Q: What is the starting design, and how does it sit on its target?

A: It is an 81-residue minibinder against a GNAT family N-acetyltransferase from Bacillota. All structures and binding effects here are computational predictions, with no experimental measurements behind them.

Target: MRENLDFSKLSSKFLIRRLDRRDLPAILALQERHPLYYRFCPPTPCREKILEDMAALPPGKTSKDKHYLGFFDGEDLVAILDVITAYPKEDTVFWGFFMVAKERSGKGVGSGLVREALQELKAQGYSSVRLGTMKGNPQSKAFWAKCGFMEMGIEARNDQGVMLVLSKEL

Starting binder: QRFLSEEDRERLLRELEEQLPAMRSGRFSNYLAFFFAEFGLSQADVDELRELYRRTYSSGDAANIDEFVRRVRRLLAAAAQ

Predicted complex (target, then binder):
Amino acid sequence: MRENLDFSKLSSKFLIRRLDRRDLPAILALQERHPLYYRFCPPTPCREKILEDMAALPPGKTSKDKHYLGFFDGEDLVAILDVITAYPKEDTVFWGFFMVAKERSGKGVGSGLVREALQELKAQGYSSVRLGTMKGNPQSKAFWAKCGFMEMGIEARNDQGVMLVLSKEL
Amino acid sequence: QRFLSEEDRERLLRELEEQLPAMRSGRFSNYLAFFFAEFGLSQADVDELRELYRRTYSSGDAANIDEFVRRVRRLLAAAAQ
């Protein structure tokens, strides 16, 4: 059984906690500062979609497997990372969403957060991380390639468009 | 290997079957698209399953859910050839 993610260790720099309905204003404010992202991945940010994403699960998983995390610097929400453990394989983590506050962009915060999280997931016994990125968004593709993620040759079409599945071996 | 092993696919299908009675959404989520893509289905097959899923879960009928699962299994068997 893999009820074993200690998400508090995913960052040495930021306090990490699960986000919930009380965090909606902060989540919305963070997302609204990224209009280019939402051009490629509609709809534009709204409370209903955030709540849906906070609750969304792959088939076969339960709320115990999902961690919709906020990274905090004091009271400031710096980043969001949606984590599903043991999906689609027992030793794999799936990242459903990742976004860094606009005010923190361009200073290596995003890539540093990803690097540290990947190192800790390896230390906790996971073998890989998978995620989806919008096929038409070159900025996202470049970011994940820089972080060492590789295309798996898998595409997934949803209501938002075509997603590329990327993977990083740990 | 980019696609799931046969063991992983069977496990995920069993887990899906266990969840189906409790699922009430008629929407095809990002996770369902990723789920079927991991099985190596064509986009045409995934689109067909998305529509069948939507119709199935709007009704909530257990017999329709069983038919959805059987359809998934038949498509996976065909794709493996």

The binder's first helix lies along target Pro59 and Gly60, and its N-terminal loop reaches target Pro88. The second helix sets Tyr31 and Phe34 against a largely nonpolar surface around target Phe94, and pairs Glu38 with target Arg130. The third meets the target's Arg157 to Asp159 stretch.

Q: What does p.Tyr31Met/p.Gln43Asp do to the binder?

A: It gives a predicted gain and becomes the running best. Met31 keeps tyrosine's packing against target Ala56, Leu57, Pro58 and Phe94, but gives up contact with Ile84 and a hydrogen bond to Asp82. Binder Asp43 adds a salt bridge to target Arg157, which glutamine only rested against. That charge pairing may help, though neither edit is tested alone.

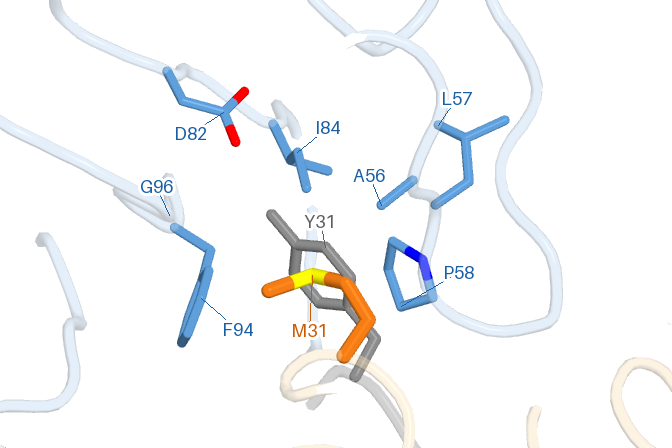
Binder p.Tyr31Met near target Ala56, Leu57, Pro58 and Phe94, with the old side chain gray, the new one orange and target residues blue. The close-ups each come from a single predicted structure, whose polar contacts are dashed; only those that persist from model to model count as bonds in the text.

Q: How does p.Phe3Glu/p.Asn30Ser fare?

A: It scores far below the running best, with no reliable placement on the target. Binder Phe3 only grazed target Ile154, while Asn30, in the second helix, hydrogen-bonded to target Asn158 and touched Met163. Serine may be too short to do the same.

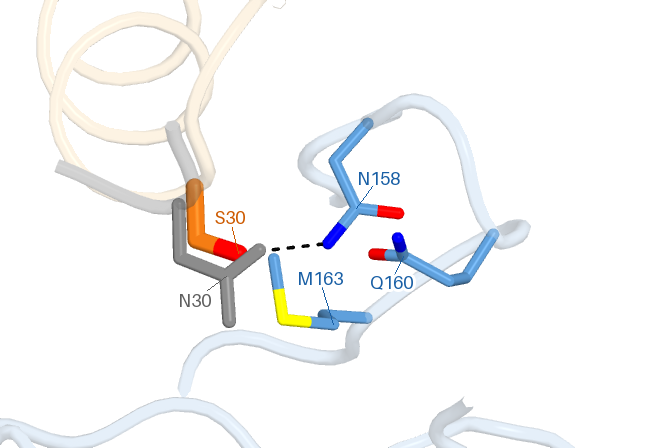
Binder p.Asn30Ser beside target Asn158, Gln160 and Met163.

Q: And p.Arg11His/p.Phe34Leu?

A: Predicted binding is sharply reduced, and the binder's position becomes uncertain. Its Arg11 reached from the first helix to hydrogen-bond with the backbone of target Pro88, while Phe34 covered target Phe94, Gly132, Ala156, Met163 and Val165. Both replacements have less reach, and either could be responsible.

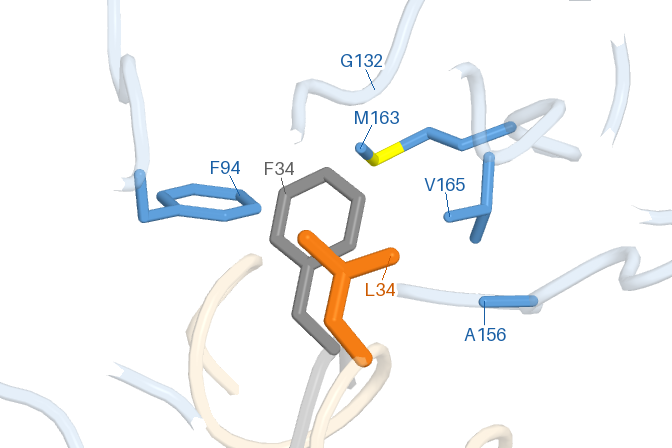
Binder p.Phe34Leu with target Phe94, Ala156, Met163 and Val165.

Q: What about p.Glu38Ser/p.Arg50His?

A: This is a large predicted loss, with no dependable model of the complex. Binder Glu38 formed a salt bridge with target Arg130. Binder Arg50 formed one with target Asp159 and bonded to the Asn158 backbone. Serine and a mostly neutral histidine probably cannot replace those charge pairs.

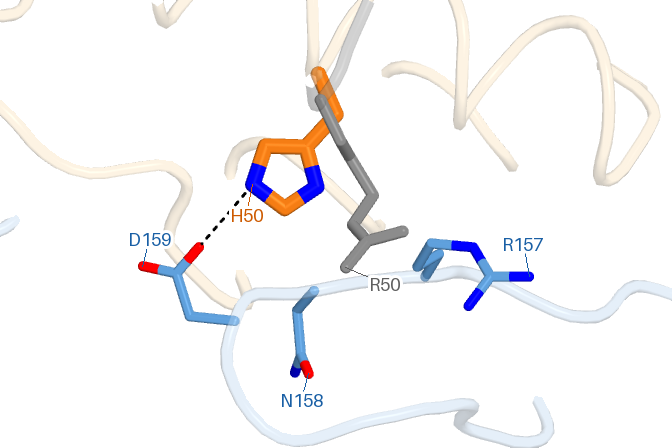
Binder p.Arg50His beside target Arg157, Asn158 and Asp159.

Q: What happens with p.Glu15Arg/p.Met31His?

A: The mutant is a poorer predicted binder than the running best. Binder Arg15 lies against target Gly60 as glutamate did, and His31 touches the same target residues as methionine. One edit reverses a charge and the other adds polarity, but the contacts do not explain the decline.

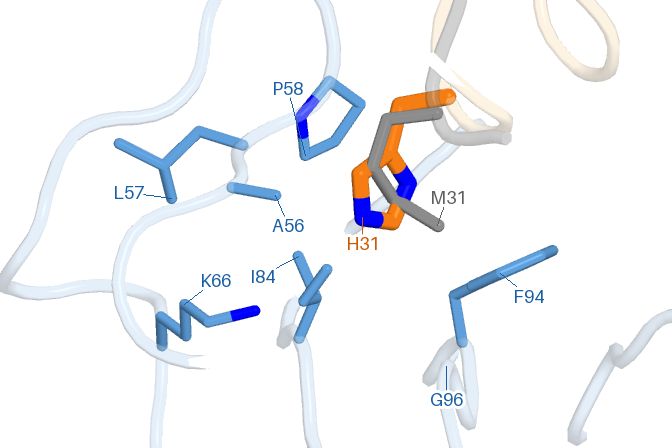
Binder p.Met31His among target Ala56, Leu57, Pro58 and Phe94.

Q: How does p.Phe35Tyr/p.Asp43Tyr compare?

A: It is expected to reduce affinity, and its docking is uncertain. Binder Phe35 nestled against target Pro59 and Tyr87, where an added hydroxyl may be hard to accommodate. Binder Tyr43 lacks the charge that paired aspartate with target Arg157.

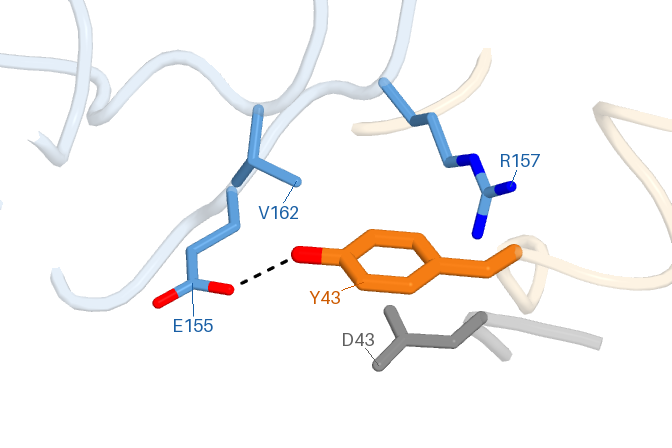
Binder p.Asp43Tyr near target Glu155 and Arg157.

Q: And p.Phe34Leu/p.Asp43Glu?

A: This mutant scores below the running best. Binder Leu34 retains only target Phe94 and Met163 from phenylalanine's broad footprint. Binder Glu43 keeps the salt bridge to target Arg157 but comes close to Glu155, which may repel it. Binder Arg11 also loses its backbone hydrogen bond, so the cause is unsettled.

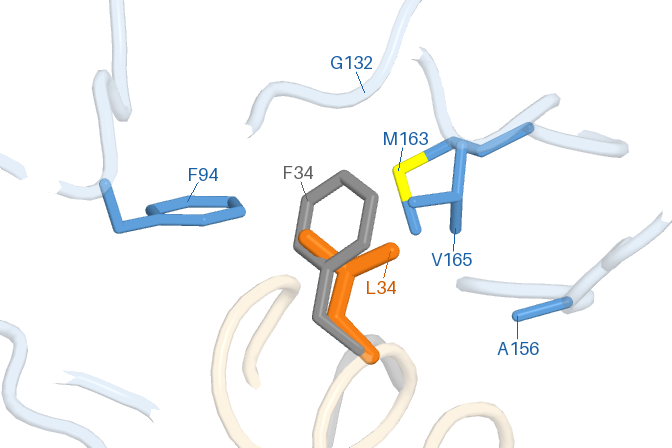
Binder p.Phe34Leu facing target Phe94, Gly132, Ala156, Met163 and Val165.

Q: What comes of p.Met31His/p.Phe34Leu?

A: Predicted binding is improved, and both edits join the running best. Binder His31 preserves methionine's contacts, while Leu34 covers less than phenylalanine did, touching target Ala156 and Met163. Elsewhere, binder Phe3 now settles against target Pro88 and Lys89 and forms a hydrogen bond to Lys89 through its backbone.

Both edits appeared in poorer mutants with other partners, so their effects seem to depend on context. Sitting about a helical turn apart, they may together let the binder shift and engage its N-terminal loop.

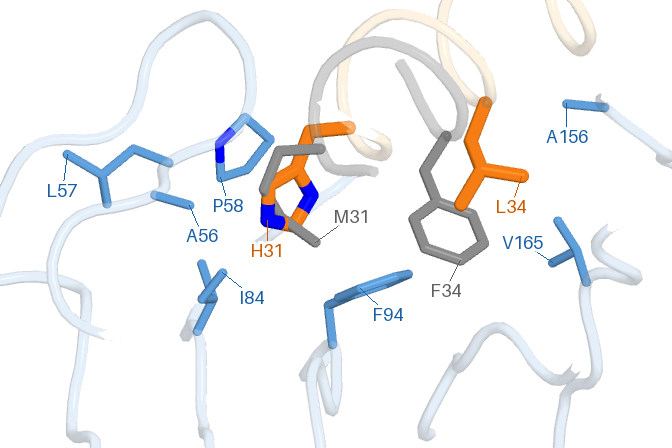
Binder p.Met31His/p.Phe34Leu with target Leu57, Pro58, Phe94 and Ala156.

Q: What does p.Phe3Met/p.Asn30Tyr do?

A: It brings a steep predicted loss and no trustworthy binding arrangement. In the running best, binder Phe3 contacts target Pro88, Lys89, Thr92, Arg130 and Met152, a site that flexible methionine may fill less well than a flat ring. Binder Asn30 touches target Met163, where tyrosine may be too bulky.

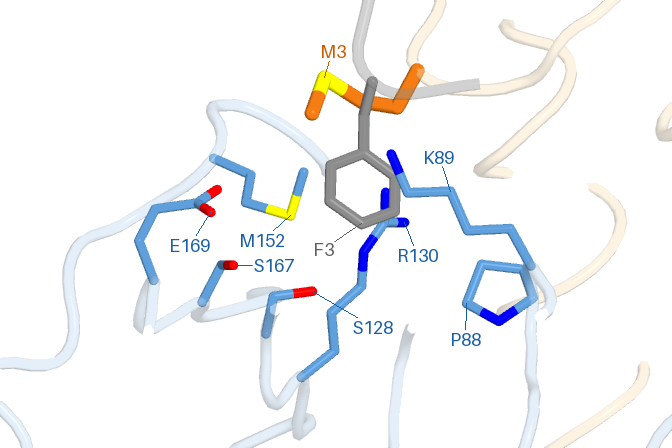
Binder p.Phe3Met near target Pro88, Lys89, Arg130 and Met152.

Q: How about p.Leu4Ala/p.Gln19His?

A: This is a much poorer predicted binder, and its placement is unresolved. Binder Leu4 rested on target Pro88 and Lys89, and alanine offers far less nonpolar surface. Binder Gln19 lay against target Pro59 and hydrogen-bonded to the Gly60 backbone, a geometry histidine may not reproduce.

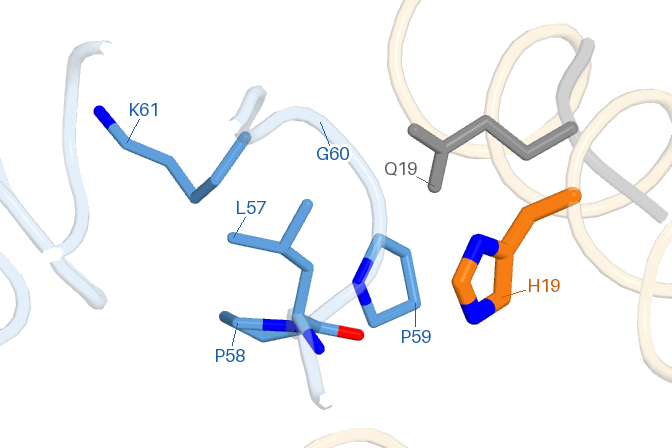
Binder p.Gln19His beside target Pro58, Pro59 and Gly60.

Q: And p.Glu38Asp/p.Arg50Trp?

A: Affinity is expected to fall greatly, and no convincing complex emerges. Binder Glu38 paired with target Arg130 and touched Ile154; aspartate keeps the charge but shortens the reach. Binder Arg50 bonded to the backbone of target Arg157, in a polar loop region that may not suit a bulky, uncharged tryptophan.

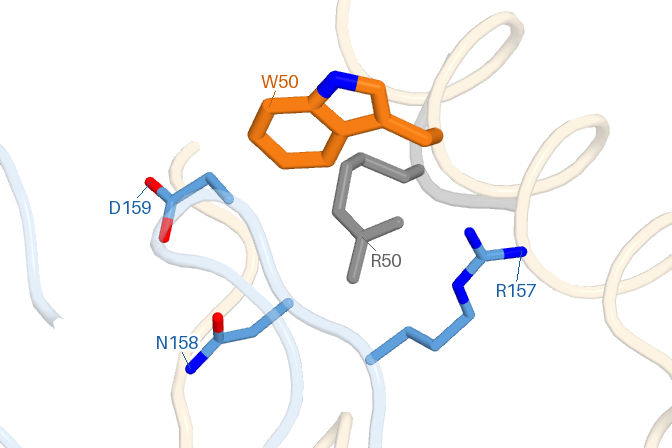
Binder p.Arg50Trp near target Arg157, Asn158 and Asp159.

Q: What is the result of p.Leu12Met/p.Leu16Ala?

A: It scores well below the running best and cannot be placed with confidence. These first-helix leucines both met the target, Leu12 at Tyr87 and Pro88, and Leu16 at Pro59. Reshaping one and truncating the other plausibly loosens the helix's nonpolar fit.

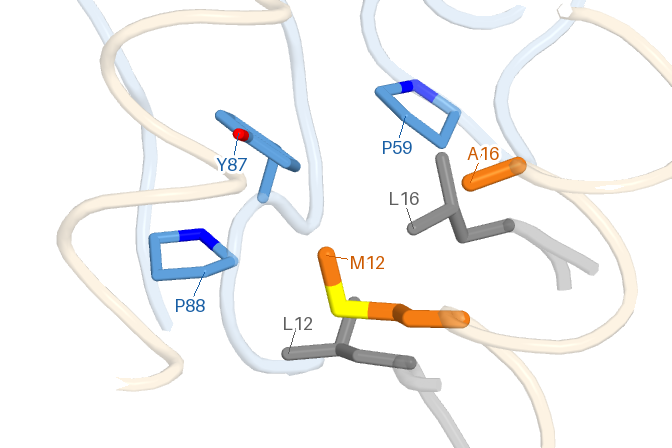
Binder p.Leu12Met/p.Leu16Ala with target Pro59, Tyr87 and Pro88.

Q: How does p.Leu4Glu/p.Leu16Met turn out?

A: Predicted binding is greatly reduced, leaving the new contacts unknown. Glutamate puts a charge where binder Leu4 covered target Pro88 and Lys89, and the nearby lysine does not appear to rescue it. Binder Met16 stays nonpolar but may fit target Pro59 less snugly than leucine.

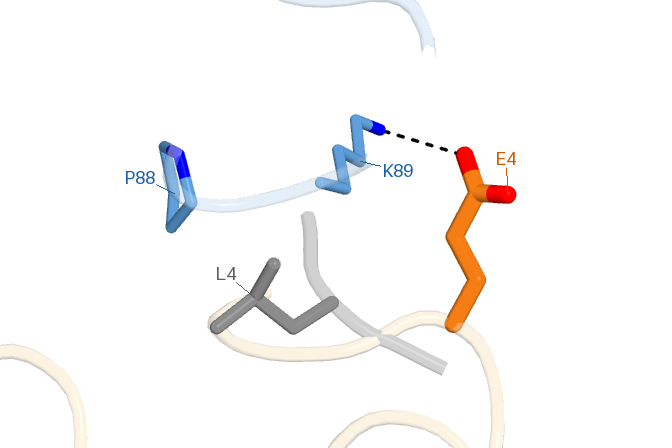
Binder p.Leu4Glu beside target Pro88 and Lys89.

Q: What about p.Phe3Val/p.Glu38Asp?

A: The pair causes a large predicted loss. Binder Val3 has no lasting hold on the target, and Leu12 loses target Tyr87 and Pro88. Binder Asp38 keeps the salt bridge to target Arg130 but no longer touches Ile154. Losing the aromatic anchor is a likely cause, though the shorter acid may contribute.

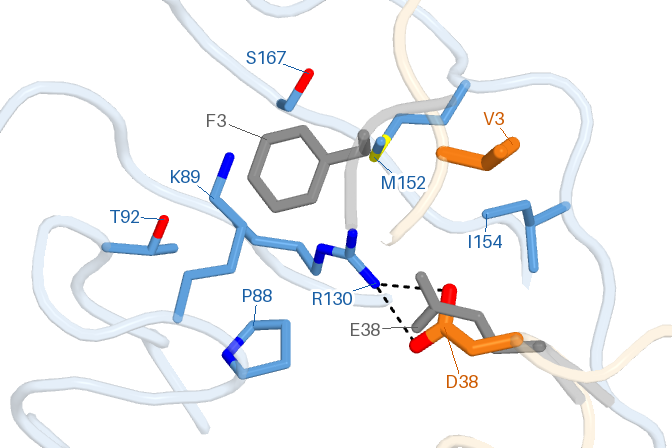
Binder p.Phe3Val/p.Glu38Asp near target Pro88, Lys89, Arg130 and Ile154.

Q: And p.Phe3Trp/p.Pro21Lys?

A: It is expected to enhance affinity and becomes the running best. Binder Trp3 keeps phenylalanine's contacts and adds a hydrogen bond to target Glu169, which its ring NH can donate. Binder position 21, in the first helix, makes no persistent target contact as either proline or lysine. Meanwhile, binder Arg27 meets target Glu52, and Gln19 moves its backbone-directed hydrogen bond from target Gly60 to Pro58. Tryptophan offers the more direct explanation, but removing a helical proline could also matter.

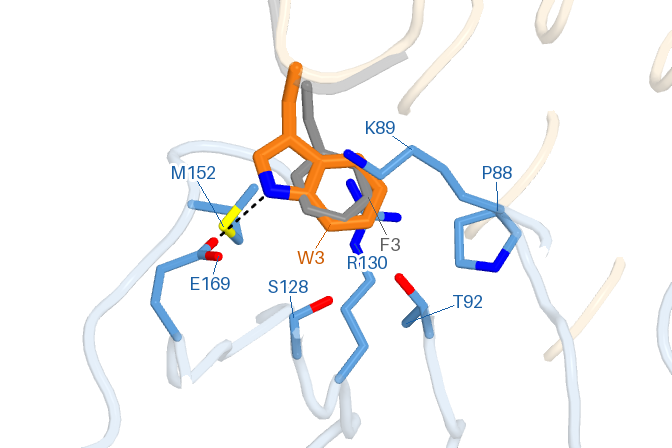
Binder p.Phe3Trp with target Pro88, Lys89, Arg130, Met152 and Glu169.

Q: Which design is best overall?

A: That last mutant, which carries p.Phe3Trp/p.Pro21Lys/p.Tyr31His/p.Phe34Leu/p.Gln43Asp relative to the start. It is a far better predicted binder than the starting design, with a confidently modelled interface.

Final binder: QRWLSEEDRERLLRELEEQLKAMRSGRFSNHLALFFAEFGLSDADVDELRELYRRTYSSGDAANIDEFVRRVRRLLAAAAQ

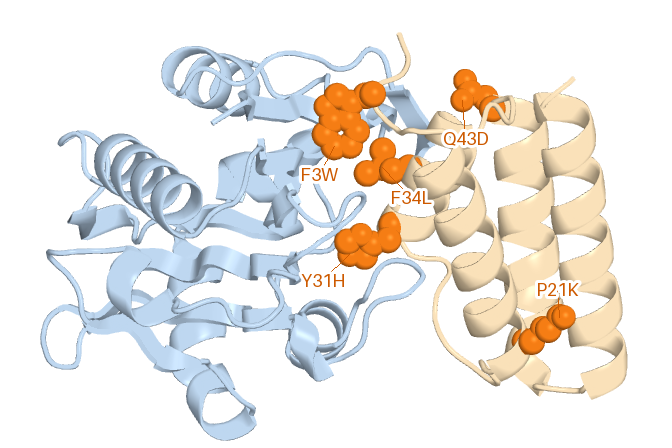
The final complex, with the target pale blue, the binder pale orange and side chains that differ from the start as orange spheres.

Q: What does this target want from a binder?

A: The predictions favor a large aromatic at binder position 3, with tryptophan able to both pack and bond to target Glu169. They favor retaining binder Leu4, Leu12, Leu16 and Phe35 against the target loops around Pro59 and Pro88, and using His31 and Leu34 together on the central nonpolar surface.

Around that packing, they favor binder Glu38 opposite target Arg130, Asp43 and Asp47 near target Arg157, a compact Asn30, and Arg11, Gln19 and Arg50 to reach the target backbone. They disfavor mutants that shrink the nonpolar anchors, put a charge at binder position 3 or 4, remove salt-bridging charges or bring an acid near target Glu155. Because the edits all come in pairs, each single-position preference remains an inference.